Fitting a Nanobody to the Helical Face of an HPt Domain

A helical surface that mixes leucines and aromatic rings with charged and polar groups poses a double problem: a binder must shield the nonpolar side chains from water while leaving partners for any polar groups it covers. The target here, an HPt domain-containing protein from the TACK group, presented such a site, with loops beside its helices.

Target sequence: MSLVSKKETEEFLETLFRNRLTEAERILQQLTEKYPEDSRYLHALRGIYLSYVGEDKDSLLHTIYTNEIHRKNIRKIAEHFKTLEGLLGLNDRFFQAWQTVLSLVDKLPEPQKIKPQQTSYT

Starting nanobody: EVQLLESGGGLVQPGGSLRLSCAASGRTFRVLVMGWFRQAPGKGREFVATILGFEGERYYGDSVKGRFTISRDNSKNTAYLQMNSLRAEDTAVYYCAALALDLGPGVLNPGDLYWGQGTQVTVSS

In silico complex, binder last:
């Protein structure tokens, strides 16, 4: 079974975060054609694309990049996704895609459409 | 810091319906995932349903597919479990679970899995 790789995921996210939206969509289409059996993984990546383009403030991606404590907590969030996958009894590529995305946060450029909020701790 | 409160359990006849609610509360937080698990006496917790708040993806345990529906109201940080065509084997304590980020002032901890105290569902003639 051919599966989307971490490197292919990184390329898509980097393209998306640099606001190359037409190219990012093209990459998703190419991956969909290349990996017809990895549809759950690609469903997650397409959801990320749509939430990014639509500036969905309720998305996990928006939450991660607009909250200054999210970077400290990335490993814990990834561990919780793995815990949920185990509790669900699923070997589910959707959850694995999110684990991969979270593992890449430190390597990716800052997303141009998502601005960190200026935060005063009180 | 985040607390989950289940409600809506009770006694119902086979074939009946119940709707469970799970409300998350706390100071400043964001719920990422909500779900339901159940535990019959002397057994381990069994997965029932989950919903991803940010994507709307829904998952169901095999024993409840087609009978139970999970939904959520993000404005109230509340998940709902509609249970239809109930059977005696659905009798259990139903626990809500949530993965939530604690965003309170001075909080340096990561998000966590939170569990409610449970609500009893009894399906009996």
């Amino acid at each position: 079974m051919s599966l989307v790789s971490k490197k292919e995921t990184e390329e898509f996210l980097e393209t998306l975060f640099r606001n190359r939206l037409t190219e990012a969509e093209r990459i998703l289409q190419q991956l969909t054609e290349k990996y017809p059996e990895d549809s759950r993984y690609l469903h997650a990546l397409r959801g990320i694309y749509l939430s990014y383009v639509g500036e969905d403030k309720d998305s996990l991606l928006h939450t991660i990049y607009t909250n200054e404590i999210h970077r400290k907590n990335i490993r814990k969030i990834a561990e919780h996704f793995k815990t949920l996958e185990g509790l669900l009894g699923l070997n589910d590529r959707f959850f694995q895609a999110w684990q991969t995305v979270l593992s890449l946060v430190d390597k990716l450029p800052e997303p141009q459409k998502i601005k960190p909020q200026q935060t005063s701790y009180t | 810091e985040v607390q989950l409160l289940e409600s809506g359990g009770g006694l119902v006849q086979p074939g009946g319906s119940l709707r469970l609610s799970c409300a998350a509360s706390g100071r400043t937080f964001r719920v990422l995932v909500m779900g339901w698990f159940r535990q019959a006496p002397g057994k381990g917790r069994e997965f029932v349903a989950t919903i991803l708040g940010f994507e709307g993806e829904r998952y169901y345990g095999d024993s409840v597919k087609g009978r139970f529906t999970i939904s959520r109201d993000n404005s109230k940080n509340t998940a709902y479990l509609q249970m239809n065509s109930l059977r005696a084997e659905d009798t259990a304590v139903y626990y809500c679970a949530a993965l939530a980020l604690d965003l309170g002032p001075g909080v340096l901890n990561p998000g966590d899995l939170y569990w409610g105290q449970g609500t009893q569902v009894t399906v009996s003639s």

All structures and binding outcomes below were predictions, and none was checked by experiment.

At the start, the binder's CDR2 lay against the target's F81, F94, F95 and W98, CDR1 reached target D58, L60, T63 and L84, and CDR3 touched residues from target T63 to L84. The framework covered target L87 and L88. Each step changed the binder and was judged against the current lead, the best design up to that point.

Step 1. L99→Y and P105→S, both in CDR3, were predicted to stabilize the complex and were kept. Like leucine, the tyrosine lay against target H80 and L84, but it also hydrogen-bonded to H80 and reached target F81. Serine only grazed target I69, where proline had made no lasting contact. The pose shifted, and binder R30 traded its salt bridge with target D58 for a bond to that residue's backbone. Tyrosine's polar-tipped ring plausibly suited this mixed patch, though neither change was tested alone.

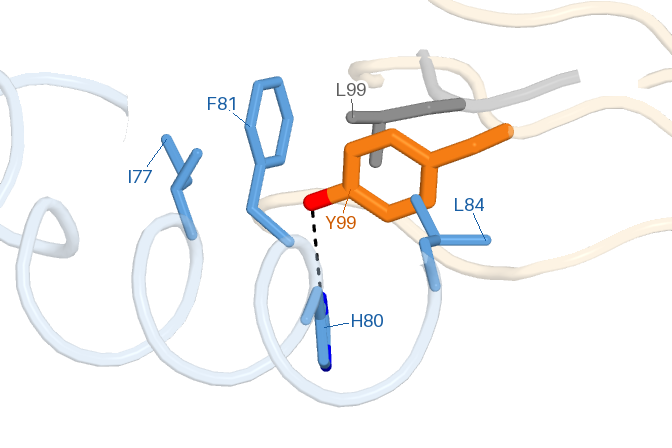
L99→Y near target I77, H80, F81 and L84, with the old side chain gray, the new one orange and target residues blue. The close-ups each come from a single predicted structure, whose polar contacts are dashed; the text counts only contacts that most of the models share.

Step 2. With S105→L in CDR3, predicted binding was stronger, and this design became the current lead. Leucine gave up serine's faint touch on target I69 and found no steady partner, so local contacts did not explain the gain. Elsewhere, binder T50 gained a hydrogen bond to the backbone of target L88 and binder L52 reached target L90, suggesting an indirect effect.

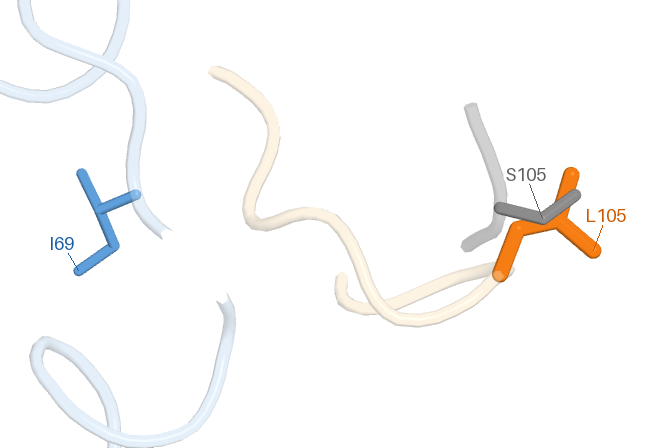
S105→L beside target I69.

Step 3. R30→K in CDR1 with F54→S in CDR2 was predicted to be severely damaging, and both were dropped. Lysine rested on target T63 without arginine's hydrogen bonds to target D58 and T63. Serine bonded to target D56 but abandoned the ring's contacts with target L60, F81 and W98, and the pose moved. Uncovering that hydrophobic cluster was a likely cost, although the two effects could not be separated.

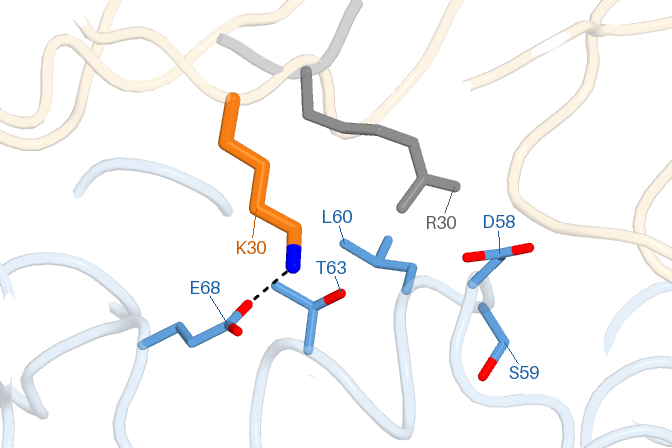
R30→K with target D58, S59, L60, T63 and E68.

Step 4. After L52→I in CDR2 and Y99→F in CDR3, predicted affinity decreased sharply, so the current lead stood. Leucine had touched target L90, F94 and F95, and tyrosine had hydrogen-bonded to target H80. Isoleucine branches nearer the backbone and phenylalanine lacks the hydroxyl, so either might have hurt, but the variant could not be placed reliably enough to tell.

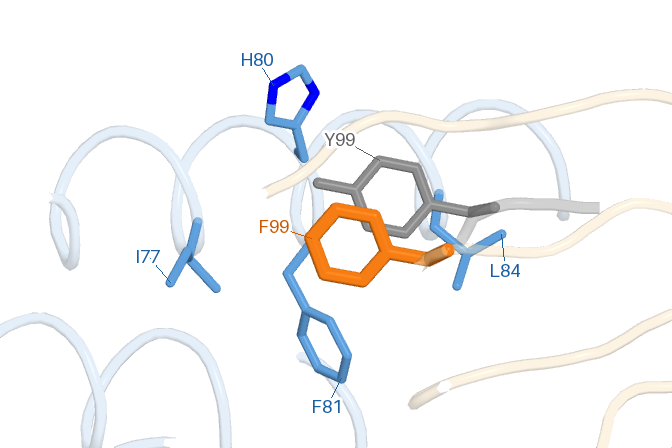
Y99→F with target I77, H80, F81 and L84.

Step 5. P110→L in CDR3 was predicted to be harmful and was not kept. Both residues sat against target N73 and K76, so the contacts offered no explanation. Proline's ring may have helped hold the loop in shape.

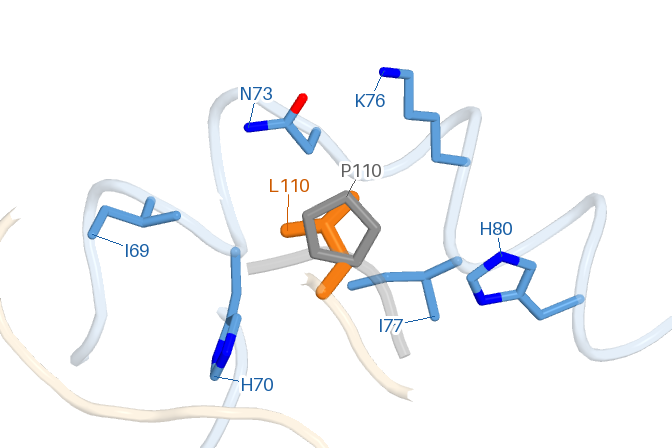
P110→L near target N73, K76, I77 and H80.

Step 6. Pairing L52→F in CDR2 with L108→G in CDR3 made predicted binding weaker, and the pair was discarded. Phenylalanine kept target F94 and F95 and added F81 and W98, but left L90. Glycine, like the leucine it replaced, only brushed the target near N73. Binder V33, F47 and T50 lost contacts with target L88 and G89, so the extra aromatic packing may have come at the expense of the neighboring fit.

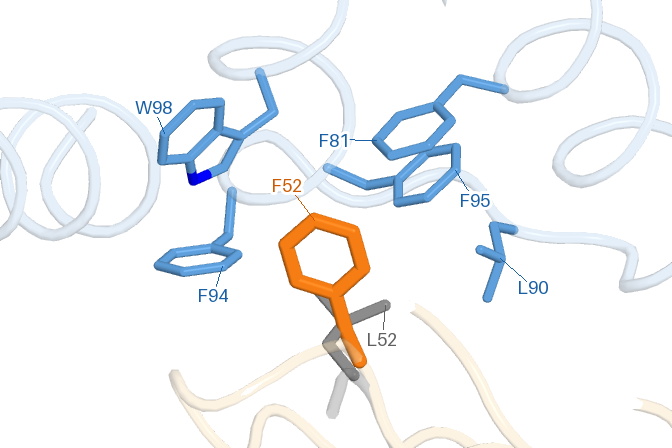
L52→F among target F81, L90, F94, F95 and W98.

Step 7. E55→I in CDR2 was predicted to destabilize the complex greatly, and glutamate stayed. It had lain against target F94 and W98, while the variant gave no trustworthy binding geometry. Perhaps glutamate's flexible stem could cover the rings with its charge in water, in a way that branched isoleucine could not copy.

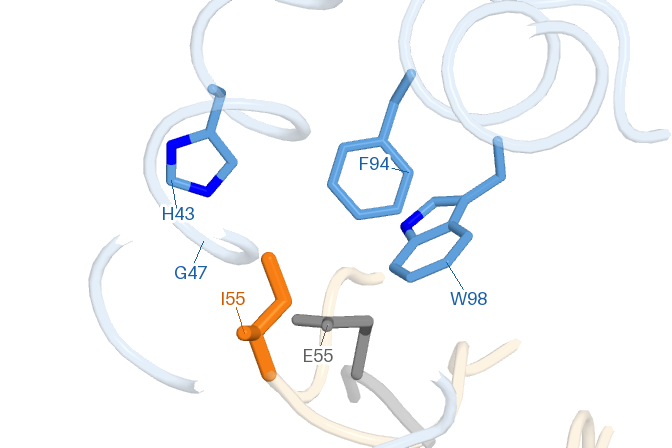
E55→I with target H43, G47, F94 and W98.

Step 8. L108→V in CDR3 increased predicted affinity and was carried forward. Leucine had scarcely reached target N73. Valine nestled against target I64 and N67, and its backbone hydrogen-bonded to target N73 and the backbone of target E68. Binder G106 also paired with the E68 backbone. The shorter side chain apparently let the loop settle closer while retaining enough bulk to pack.

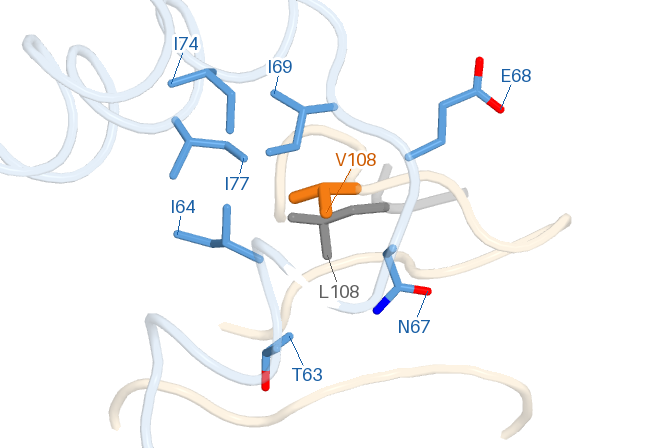
L108→V near target I64, N67, E68 and I77.

Step 9. With G111→S in CDR3, predicted binding was far weaker, and glycine was retained. Its backbone had bonded to target H80, whereas serine made no lasting contact. The bond between binder G106 and target E68 also vanished, suggesting that a side chain here disturbed the wider loop.

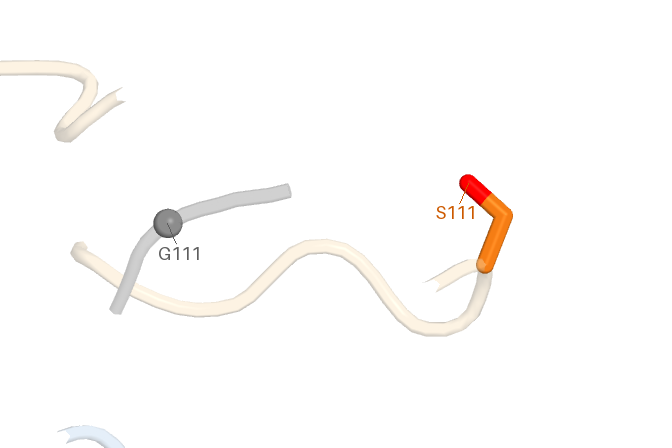
G111→S, with the old binder overlaid on the new pose and no target residue near enough to draw.

Step 10. D112→E in CDR3 was predicted to be harmless but brought no clear gain, so the current lead was unchanged. Neither acid engaged the target steadily, which probably explained why an extra methylene mattered so little.

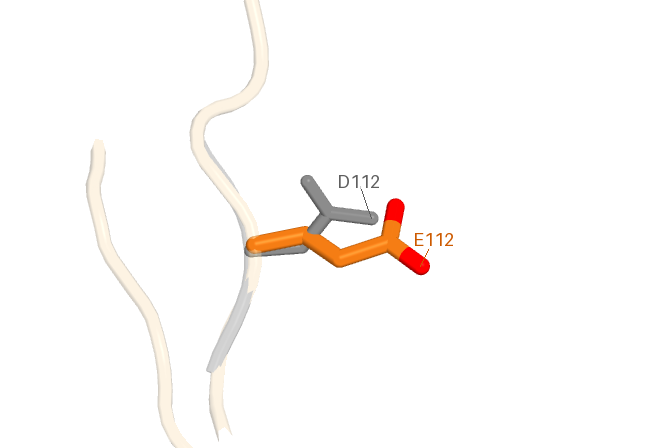
D112→E, with no target residue near enough to draw.

Step 11. V33→L in CDR1 and A100→V in CDR3 together decreased predicted affinity and were set aside. Binder V33 had fitted against target L88 and L90, but the longer leucine merely skimmed target L84 and L88. Position 100 had no steady partner in either form. Binder T50 lost its bond to the target L88 backbone, hinting that added bulk at one or both positions disrupted a close fit.

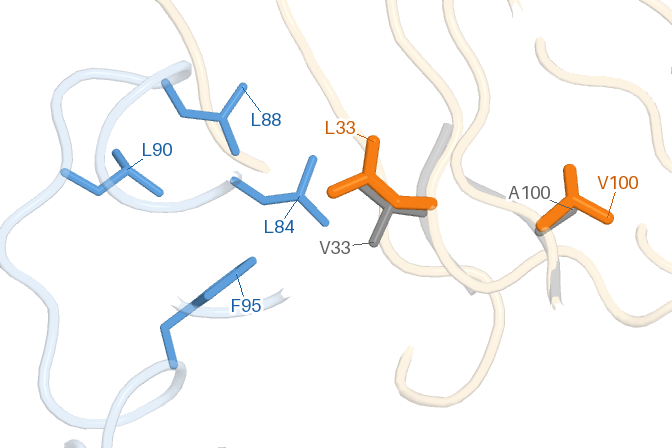
V33→L and A100→V with target L84, L88, L90 and F95.

Step 12. P110→R in CDR3 was predicted to be very harmful and was rejected. Proline's packing against target N73 and K76 gave way to a glancing touch on target H80. The pose shifted, and CDR1 lost contacts with target L60, L88 and L90. As with leucine, lost rigidity may have mattered, perhaps worsened by a positive charge near target K76.

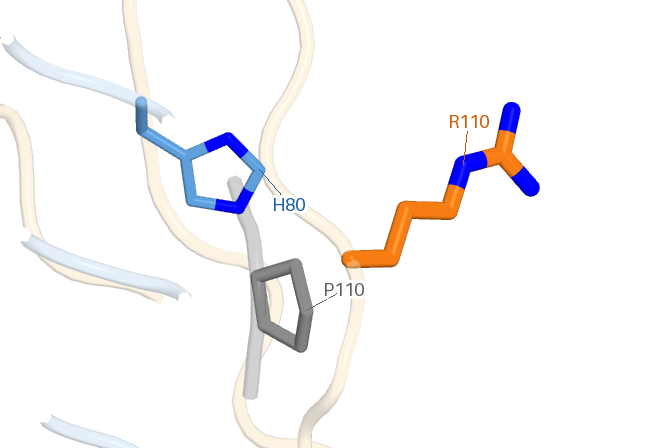
P110→R near target H80, with the old binder overlaid on the new pose.

Step 13. G106→M in CDR3 made predicted binding much weaker, leaving the current lead in place. Methionine lost glycine's backbone bond to target E68 and found no steady substitute, while binder L103 came off target T63. The bond may have required a backbone conformation that glycine adopts more easily.

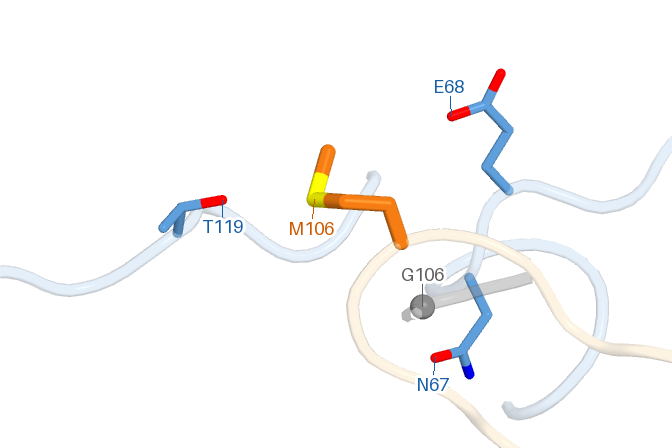
G106→M with target N67, E68 and T119.

Step 14. V31→P in CDR1 with L101→I in CDR3 was predicted to destabilize the complex severely, and the pair was not adopted. Valine had made no steady target contact, and leucine had leaned on target I77. No dependable pose emerged for comparison. Proline removes a backbone NH and could have distorted CDR1, but this step alone could not assign blame.

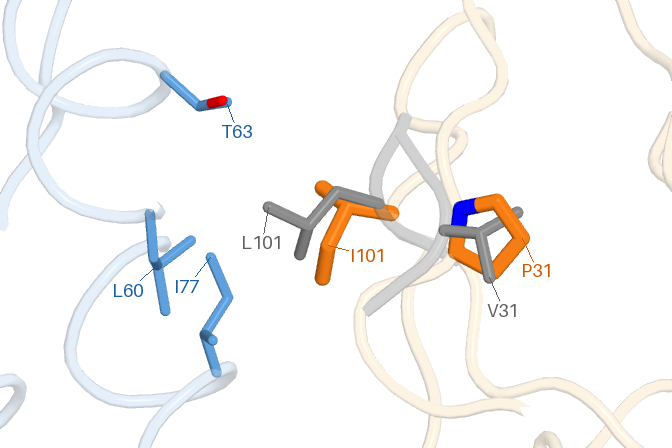
V31→P and L101→I, overlaid on the earlier pose, with target L60, T63 and I77.

Step 15. G53→L in CDR2 with L101→I in CDR3 was predicted to be advantageous, and both entered the current lead. Isoleucine preserved the contact with target I77, and position 53 had no steady partner before or after. Binder R30 added a bond to the target S59 backbone and binder Y99 regained target F81, lost in step 8, although binder G111 lost its bond to target H80. The benefit seemed indirect and could not be credited to either change. It also made proline the likelier culprit in step 14.

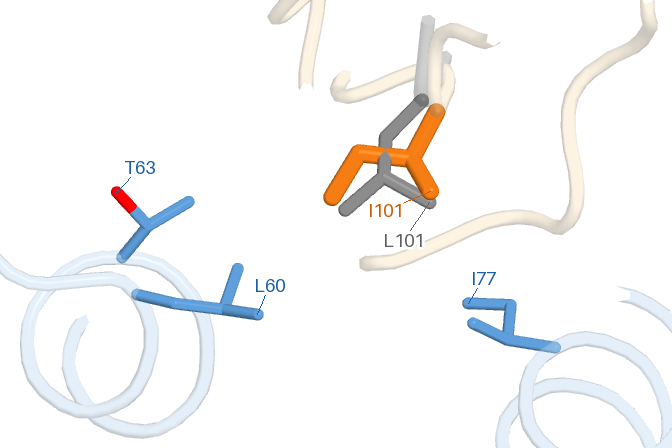
L101→I with target L60, T63 and I77.

Step 16. After V107→F and G111→D in CDR3, predicted affinity decreased steeply, and neither was kept. Valine had packed against target E68 and H70, but phenylalanine only grazed target N73. Position 111 remained marginally in touch with target H80. Binder G106 lost its bond to target E68, and binder V108 left target I64 and N67. Either the bulky ring or the replacement of glycine could have unseated the loop.

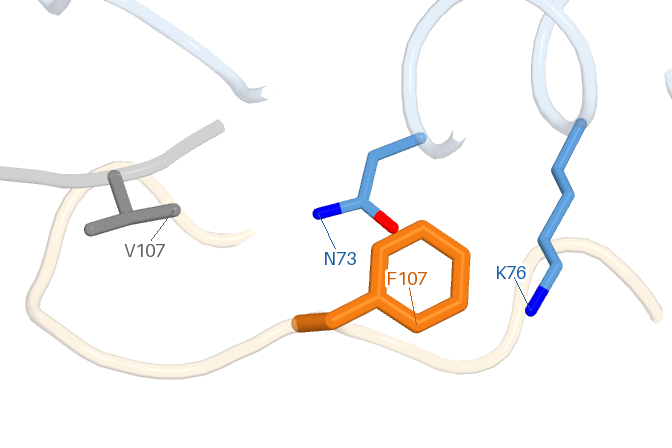
V107→F near target N73 and K76, with the old binder overlaid on the new pose.

The best design came from step 15. It carried G53→L, L99→Y, L101→I, P105→L and L108→V, and its predicted binding was far stronger than the starting nanobody's, with a confidently modelled interface.

Final sequence: EVQLLESGGGLVQPGGSLRLSCAASGRTFRVLVMGWFRQAPGKGREFVATILLFEGERYYGDSVKGRFTISRDNSKNTAYLQMNSLRAEDTAVYYCAAYAIDLGLGVVNPGDLYWGQGTQVTVSS

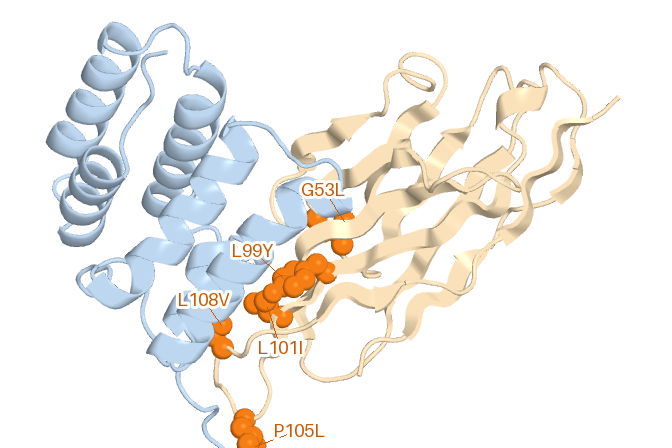
The whole final complex, with the target pale blue, the binder pale orange and side chains that differ from the start as orange spheres.

Overall, the predictions favored closely fitted hydrophobic coverage: binder F54 on target L60, F81 and W98, binder L52 on target L90, F94 and F95, and compact binder V33 with the framework aromatics around target L88. The favored design also held polar groups, with binder Y99 bonding to target H80, binder R30 to target D58, S59 and T63, and binder E57 to target R40, while binder E55 lay beside the target's rings. Along the target's N67–N73 stretch, the predictions preferred a CDR3 able to pair backbone to backbone, with glycine at 106 and 111, valine at 107 and 108, and proline at 110. They disfavored replacing those glycines or that proline, or putting isoleucine at 55. With less certainty, because the changes came in pairs, they also argued against extra bulk at binder 33, 52 or 107, a small polar residue at 54, and proline at 31.